# A helical minibinder against an outer membrane beta-barrel protein

## The binding face

We start with a 75-residue minibinder that lays its two helices against the strands and loops of its target, an outer membrane protein beta-barrel domain-containing protein from the Bacteroidota/Chlorobiota group. Every complex we discuss is a computed model, and every binding outcome is a prediction drawn from such models, not a measurement.

Here is the target: MKKSLLMLFTILLISNVNAQEEEKYSKVDFALEGMAGIAFGKNFTSFNVGGPSLLLNVNQKVKIGFGALPSFYIRDGKTGAKLGVAPRLDIKNWVFFVPFYHFDTTDEWLWSVGVGYKFHKK

And here is the starting binder: SELKAKLLSQKLNLIGWKYFFKFQYLQKKIEKLEEKGGDDEEDKKEIKRLKKLMKKNMKNFFKEYLKVAKEIKNL

Modelled complex:
Amino acid sequence: MKKSLLMLFTILLISNVNAQEEEKYSKVDFALEGMAGIAFGKNFTSFNVGGPSLLLNVNQKVKIGFGALPSFYIRDGKTGAKLGVAPRLDIKNWVFFVPFYHFDTTDEWLWSVGVGYKFHKK
Amino acid sequence: SELKAKLLSQKLNLIGWKYFFKFQYLQKKIEKLEEKGGDDEEDKKEIKRLKKLMKKNMKNFFKEYLKVAKEIKNL
């Protein structure tokens, strides 16, 4: 467990250093960006925060990929928190994603559609 | 500055993950009590207390999170 946390922290630090590029174009980005998002599914509403993501640069404005999204949700009147996994499309600072969640107690998958905004200057 | 915006963005992530783990911890405690049957009056009372704490935790999360997001927007 402790080694896994150190590895995750090291990966995050490396990603932050790489993310400080001076407008250099890269085909693939590993990103951990501050984000706020909202998603809707069947009897499900969630607030999504930023998590690790792997994005392919389509051009200077558009990225496509997937990521993990810590999410705070209301489902059937009950609140919870769960890590979602989402394909996503980034257009400038806007993020359009389709988070998927697995609920272990009912052994079911739930999908949702959402939009988020990345908080960085530029 | 661009550096300050990046640092605040990372602070935003830390707040999000901190509260995420706190909320999951409380949620799991509730699930364990409900799995035990939930017939005991003391268990029902504890579940109600934990649910109130989860709501308070969520309120505090949004307060901290949106404050930092606003600081980034105002840069």

The binder's first helix runs from the target's Leu32 to Gly34 loop, past a loop at Gly50, to the strands carrying Phe72 and Ala81. Its second helix covers target Phe47 and Val49, then reaches Phe119 in the target's tail.

Each mutant carries swaps in the binder, and is built from and compared with the best design so far, the incumbent.

## The loops and the strand surface

We begin with p.Ser9Gln, which ranks better. Like serine, glutamine at this first-helix position hydrogen-bonds to the backbone of target Gly34 and Phe119, so its own contacts don't explain the gain. Elsewhere, binder Tyr65 picks up target Met35 and binder Ile72 picks up target His120, while some other contacts go. This mutant becomes the incumbent.

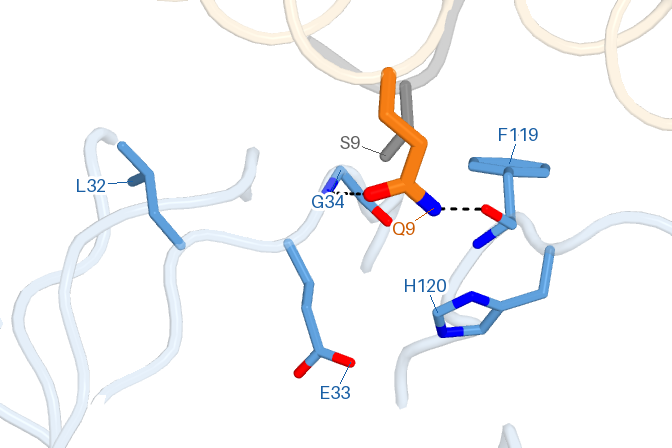
Binder swap p.Ser9Gln, with the old side chain gray, the new one orange, and target residues including Gly34 and Phe119 blue. Each close-up shows one of several predicted models, with close polar atoms joined by dashes; only those that persist from model to model count as bonds in the text.

Next, p.Phe20Leu is predicted to be harmless, with no real gain. Midway along the first helix, leucine keeps phenylalanine's contacts with target Pro70, Ala81, Lys82 and Leu83, but misses Phe72. Apparently this largely nonpolar patch doesn't require an aromatic ring. The incumbent stays.

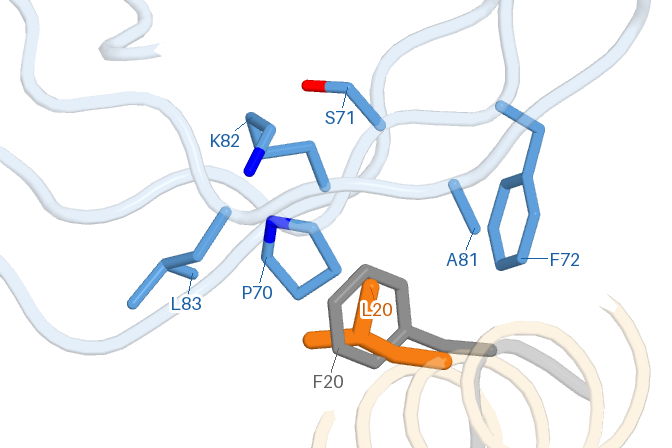
Binder swap p.Phe20Leu beside target Pro70, Phe72 and Leu83.

With p.Phe20Gln + p.Leu75Phe, the design is far less likely to bind, by the model. Gln20 gains hydrogen bonds to the backbone of target Ser71 and Lys82 but leaves Leu83. At the binder's end, Phe75 drops leucine's contact with target Lys121, and binder Gln9 also loses its backbone bonds. An amide may be costly in a greasy patch, though either swap could be responsible.

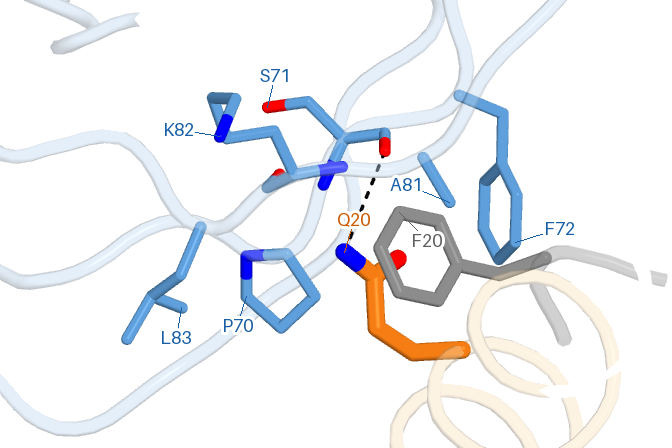
Binder swap p.Phe20Gln with target Ser71, Phe72 and Lys82.

The pair p.Gln27Leu + p.Met54Phe ranks worse. Gln27, on the first helix, hydrogen-bonds to target Tyr73 and the Ala81 backbone. Leucine's side chain cannot, and simply rests against target Thr79 and Gly80. Position 54, on the second helix, touches Thr79 either way, so the lost bonds are the likelier cause.

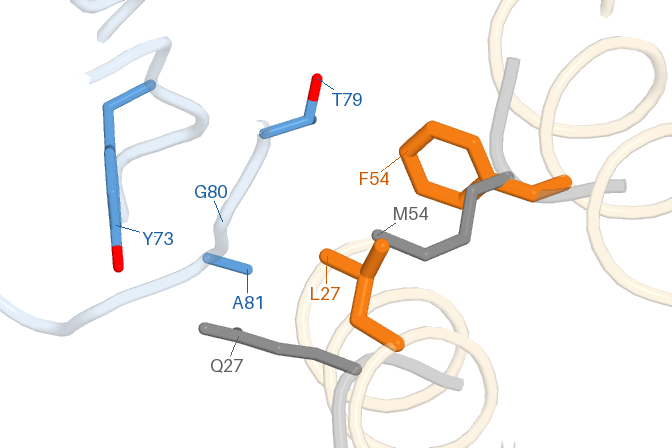
Binder swaps p.Gln27Leu + p.Met54Phe near target Tyr73, Thr79 and Ala81.

## The tail, the loops and the Phe47 patch

What about p.Ile72Tyr? It is predicted to be harmful. Near the end of the second helix, tyrosine keeps isoleucine's contacts with target Phe119 and His120 and adds hydrogen bonds to the tail's backbone. But binder Gln9 and Leu12 let go of target Gly34, and binder Phe23 leaves target Phe72. Perhaps the larger ring shifts how the binder sits.

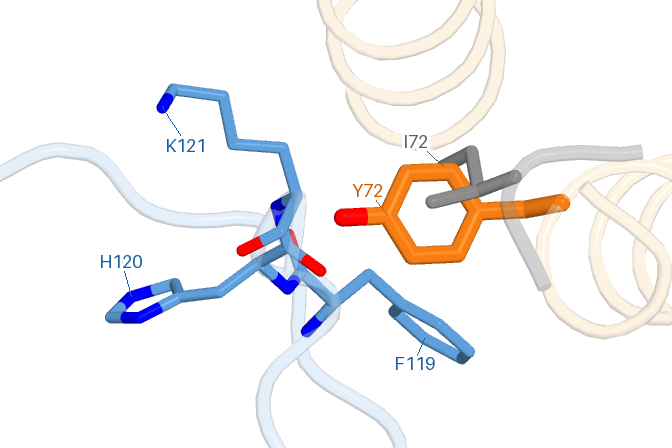
Binder swap p.Ile72Tyr against target Phe119, His120 and Lys121.

The mutant p.Asn13Gly ranks worse. Asparagine hydrogen-bonds to the backbone of target Leu32, whereas glycine only grazes target Gly34 and Gly50. Binder Trp17 also loses its bond to Gly50. Glycine plausibly both removes a polar anchor and loosens the first helix.

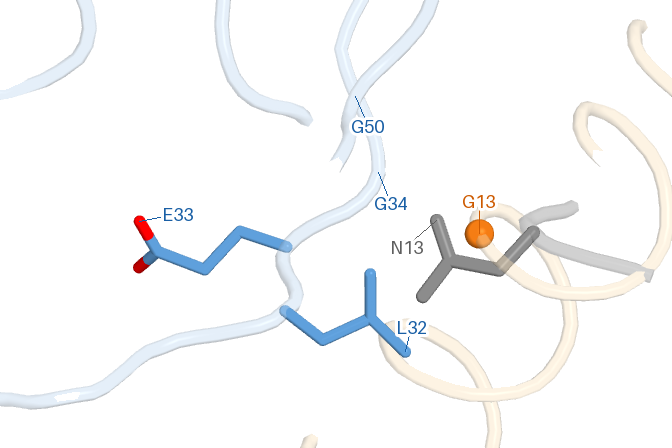
Binder swap p.Asn13Gly near target Leu32, Gly34 and Gly50.

By the model, p.Phe62Ala makes binding less likely. This second-helix ring lies against target Phe47, and alanine makes no lasting contact. Binder Phe61 and Tyr65 lose Phe47 as well, which suggests that Phe62 supports a whole aromatic cluster.

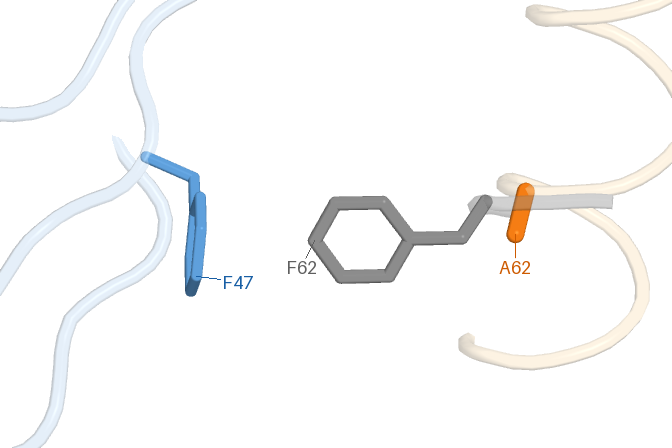
Binder swap p.Phe62Ala opposite target Phe47.

Now take p.Ala5Leu + p.Ala69Arg, which ranks far worse. In the incumbent, Ala5 on the first helix skims target Lys121, and Ala69 on the second sits against target Phe119. The mutant cannot be placed reliably on the target, so we have no new contacts to read. Crowding near the tail is one guess.

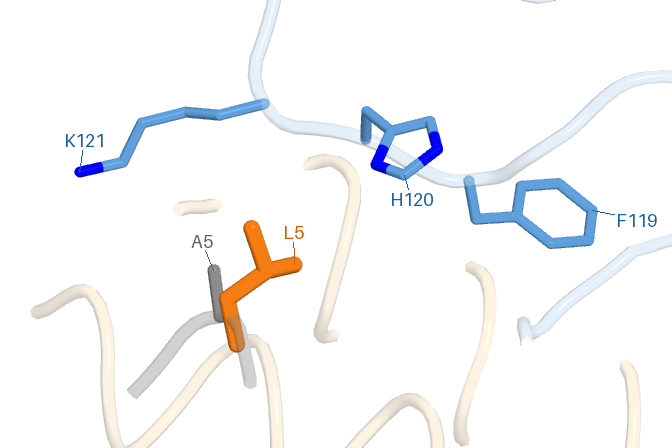
Binder swap p.Ala5Leu with target Phe119, His120 and Lys121.

The combination p.Asn13Gln + p.Lys73Glu is predicted to be helpful. Where asparagine bonds to the backbone of target Leu32, the longer glutamine leans on Leu32 and bonds to the backbone of target Gly50, a partner that binder Trp17 gives up. On the second helix, Lys73 has no stable contact, while Glu73 brushes the lysine-bearing tail. Bridging the loops may help, as may the reversed charge, but we can't separate them. Both swaps enter the incumbent.

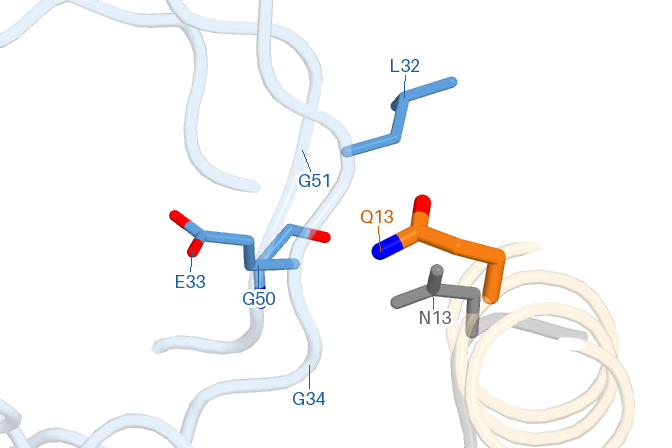
Binder swap p.Asn13Gln with target Leu32, Glu33 and Gly50.

For p.Gln24Leu + p.Ala69Leu, the model makes binding much less likely. Leu24, on the first helix, still touches target Ala81 but lacks glutamine's bond to its backbone. Leu69 meets target Phe119 as alanine does, yet nearby binder Tyr65 and Ile72 lose target Met35 and His120, respectively. The missing bond, the added bulk at 69, or both could be to blame.

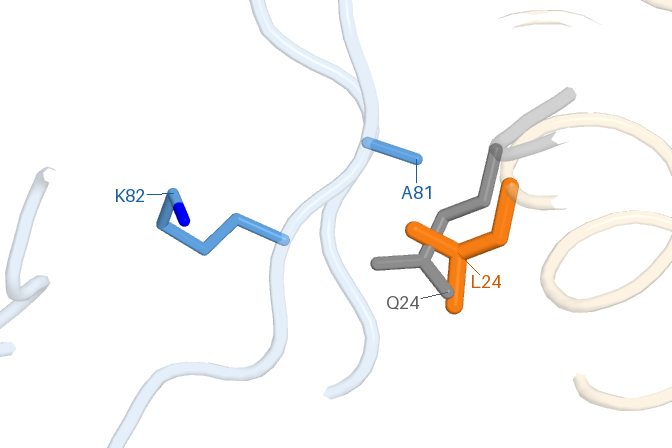
Binder swap p.Gln24Leu beside target Ala81 and Lys82.

## The central patch around Pro70 and Phe72

We come to p.Leu12Met + p.Phe20Val, and it ranks better. Met12, on the first helix, keeps leucine's contact with target Gly34 and also reaches Phe119. Val20 retains target Pro70 and Phe72 but trades the Ala81 to Leu83 stretch for Val49 and Ser71. Binder Gln13 moves its bond from target Gly50 to Gly51. A smaller side chain at 20 may let the helix settle differently, though neither swap is tested alone. We carry both forward.

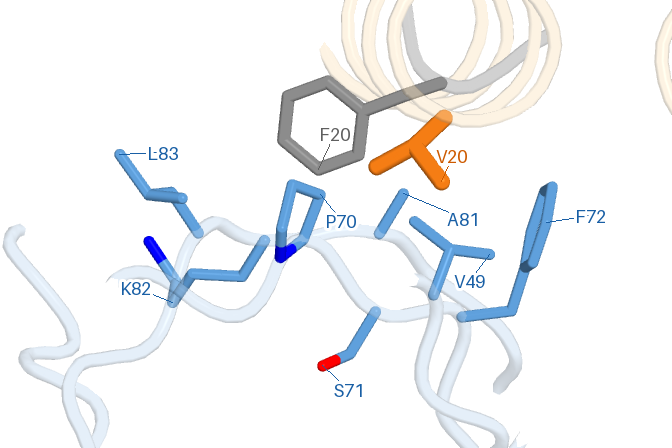
Binder swap p.Phe20Val among target Val49, Pro70, Ser71 and Phe72.

Then p.Trp17Phe + p.Val20Phe is predicted to be harmful. Trp17 donates a hydrogen bond to the backbone of target Gly50 and covers Gly51, Pro52 and Pro70. Phenylalanine has no such donor and keeps only Pro70. One helical turn along, the restored Phe20 points back toward target Ala81 to Leu83. Either change could contribute.

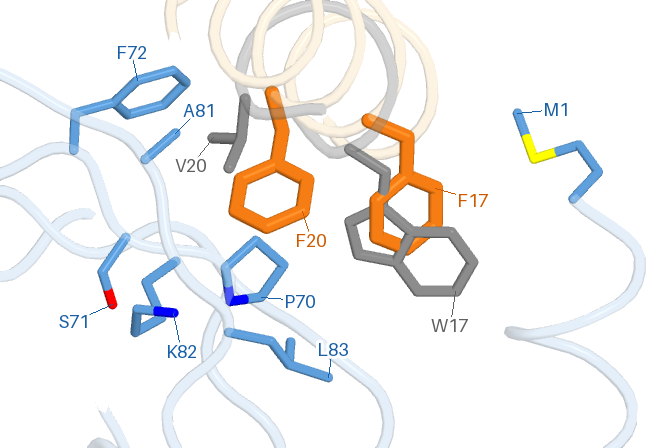
Binder swaps p.Trp17Phe + p.Val20Phe with target Pro70, Phe72 and Leu83.

The mutant p.Val20Phe + p.Met58Leu ranks worse. Phe20 again gives up valine's contacts with target Val49, Ser71 and Phe72, while Leu58 on the second helix touches Phe72 just as methionine does. Restoring Phe20 has now lost in different pairings, which suggests, without proving, that valine suits this incumbent better.

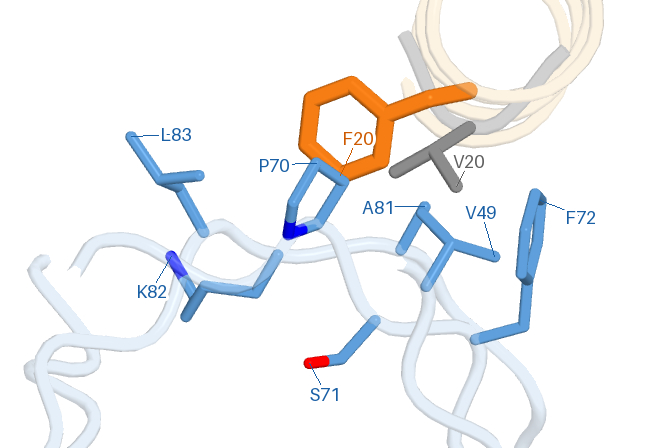
Binder swap p.Val20Phe near target Val49, Pro70 and Phe72.

With p.Phe23Pro + p.Tyr65Phe, the predicted harm is large. Phe23 spans target Phe72, Thr79, Gly80 and Ala81, while proline keeps only Ala81 and may kink the first helix. Phe65 adds contacts with target Ala36 and Phe47 but, lacking a hydroxyl, loses the bond to the Met35 backbone. Both swaps offer plausible causes.

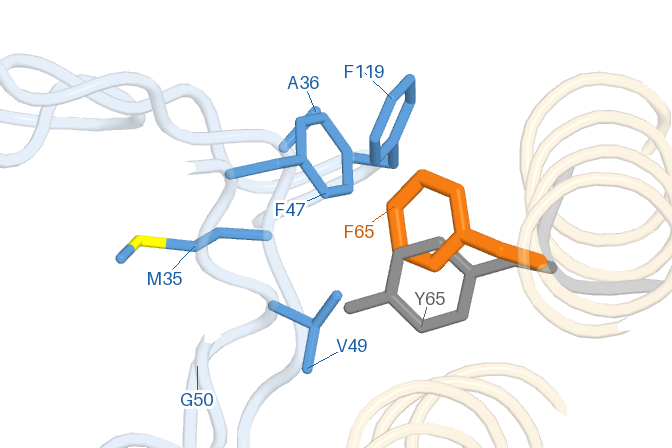
Binder swap p.Tyr65Phe against target Met35, Ala36, Phe47 and Val49.

## The glycine-bearing loops and the Ala81 strand

The pair p.Gln13Glu + p.Ile72Val ranks about the same, so the incumbent stands. Glu13 stays against both target loops and keeps glutamine's bond to the Glu33 backbone, though not the one to Gly51. Val72 touches target His120 as isoleucine does. Similar shapes seem to be tolerated at these positions.

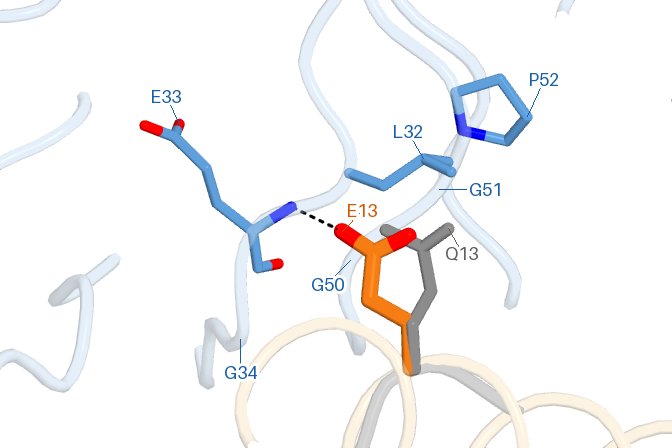
Binder swap p.Gln13Glu with target Leu32, Glu33, Gly50 and Gly51.

For p.Met12Thr + p.Gln24Met, the prediction is neutral, and neither swap is kept. Thr12 preserves the contacts with target Gly34 and Phe119 and adds a bond to the Gly34 backbone. Met24 loses the bond to target Ala81 but lies along Ala81 and Lys82. Gains and losses may cancel, or that bond may be dispensable, which would cast more suspicion on the earlier Leu69.

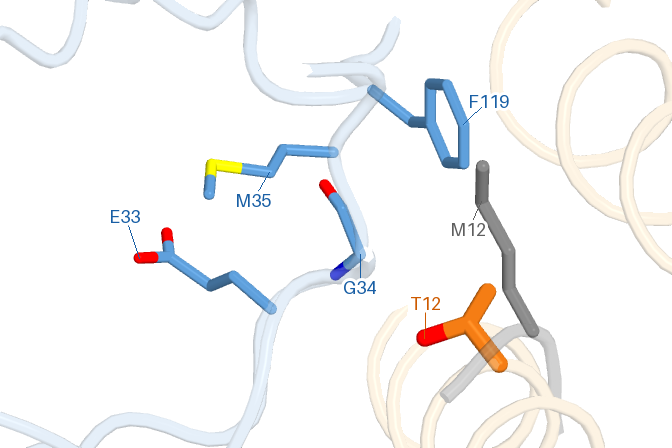
Binder swap p.Met12Thr beside target Gly34 and Phe119.

Now consider p.Phe23Leu + p.Glu73Leu, which is far less likely to bind, by the model. Leu23 holds target Phe72 and Ala81 but loses the ring's reach to Thr79 and Gly80. Glu73 by now touches target Phe119 and Lys122, and leucine keeps only Phe119. Reduced strand coverage and the loss of an acid beside a lysine could both matter.

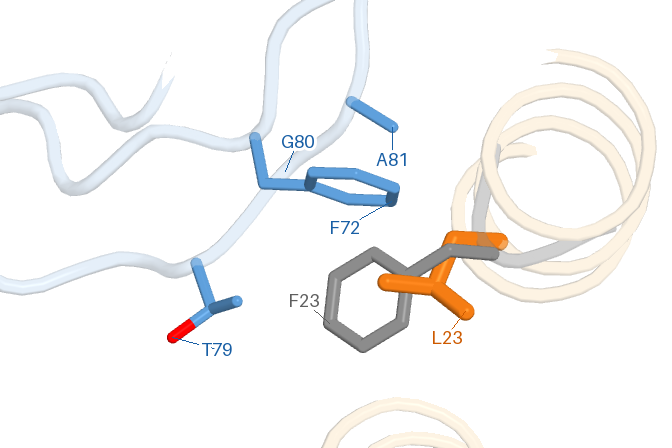
Binder swap p.Phe23Leu with target Phe72, Thr79, Gly80 and Ala81.

On its own, p.Gln13Tyr ranks worse. Tyrosine still covers target Leu32, Gly50 and Gly51, and even adds Pro52, but glutamine's bonds to the Glu33 and Gly51 backbone disappear. Taken with the other variants here, this suggests that position 13 needs to hydrogen-bond to the loops as well as cover them.

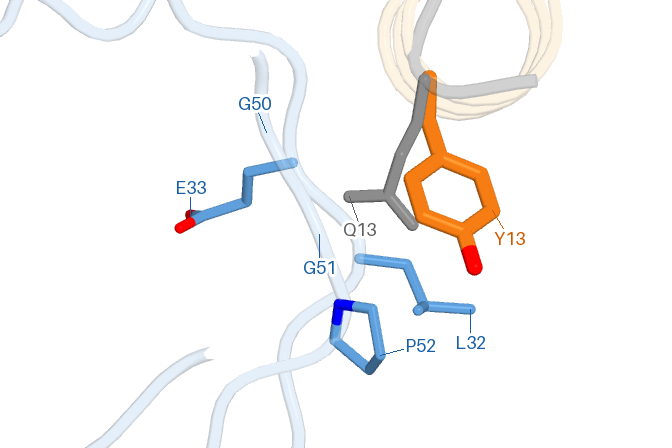
Binder swap p.Gln13Tyr near target Leu32, Glu33, Gly51 and Pro52.

The combination p.Gly16Met + p.Gln27Met is predicted to be very harmful. In the incumbent, Gly16 on the first helix just grazes target Val49, and Gln27 bonds to target Tyr73 and Ala81. The mutant has no dependable placement, so we can only speculate that methionine finds too little room at 16 or fails to replace the amide at 27.

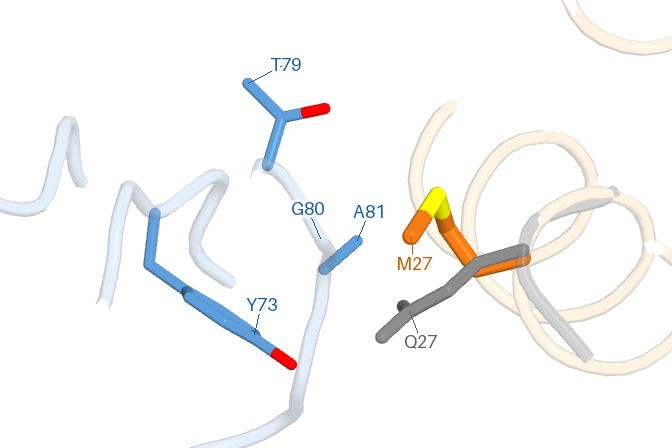
Binder swap p.Gln27Met, overlaid on the earlier design's pose, with target Tyr73, Thr79, Gly80 and Ala81.

## The whole interface

The best design overall carries p.Ser9Gln + p.Leu12Met + p.Asn13Gln + p.Phe20Val + p.Lys73Glu. It ranks far better than the start, and its interface is predicted with confidence.

Here is its sequence: SELKAKLLQQKMQLIGWKYVFKFQYLQKKIEKLEEKGGDDEEDKKEIKRLKKLMKKNMKNFFKEYLKVAKEIENL

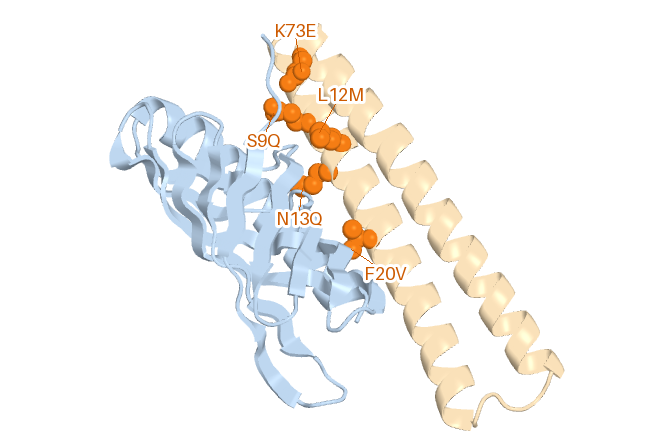
The final complex, with the target pale blue, the binder pale orange, and side chains that differ from the start as orange spheres.

So what does this target want? At its loops, the predictions favor side chains that hydrogen-bond to exposed backbone. That means glutamine at binder position 9, glutamine or perhaps glutamate at 13, and probably tryptophan at 17. Methionine or threonine serves at 12. Farther along, they favor keeping binder Gln27 against target Tyr73 and Ala81.

Over the strands, they favor nonpolar cover: a compact valine at binder position 20, a broad phenylalanine at 23, and the binder's Phe61, Phe62 and Tyr65 around target Phe47 and Val49. At the target's tail, they favor alanine at binder position 69, isoleucine or valine at 72, and glutamate at 73.

The clearest things to avoid in the binder, each tested alone, are glycine or tyrosine at 13, alanine at 62 and tyrosine at 72. Paired swaps warn, less certainly, against bulk at 5, 16 or 69, a polar residue at 20, losing the ring at 23, and nonpolar replacements at 27 or 73. Throughout, an added contact is no guarantee of a better prediction, so weigh each swap by what the rest of the interface keeps.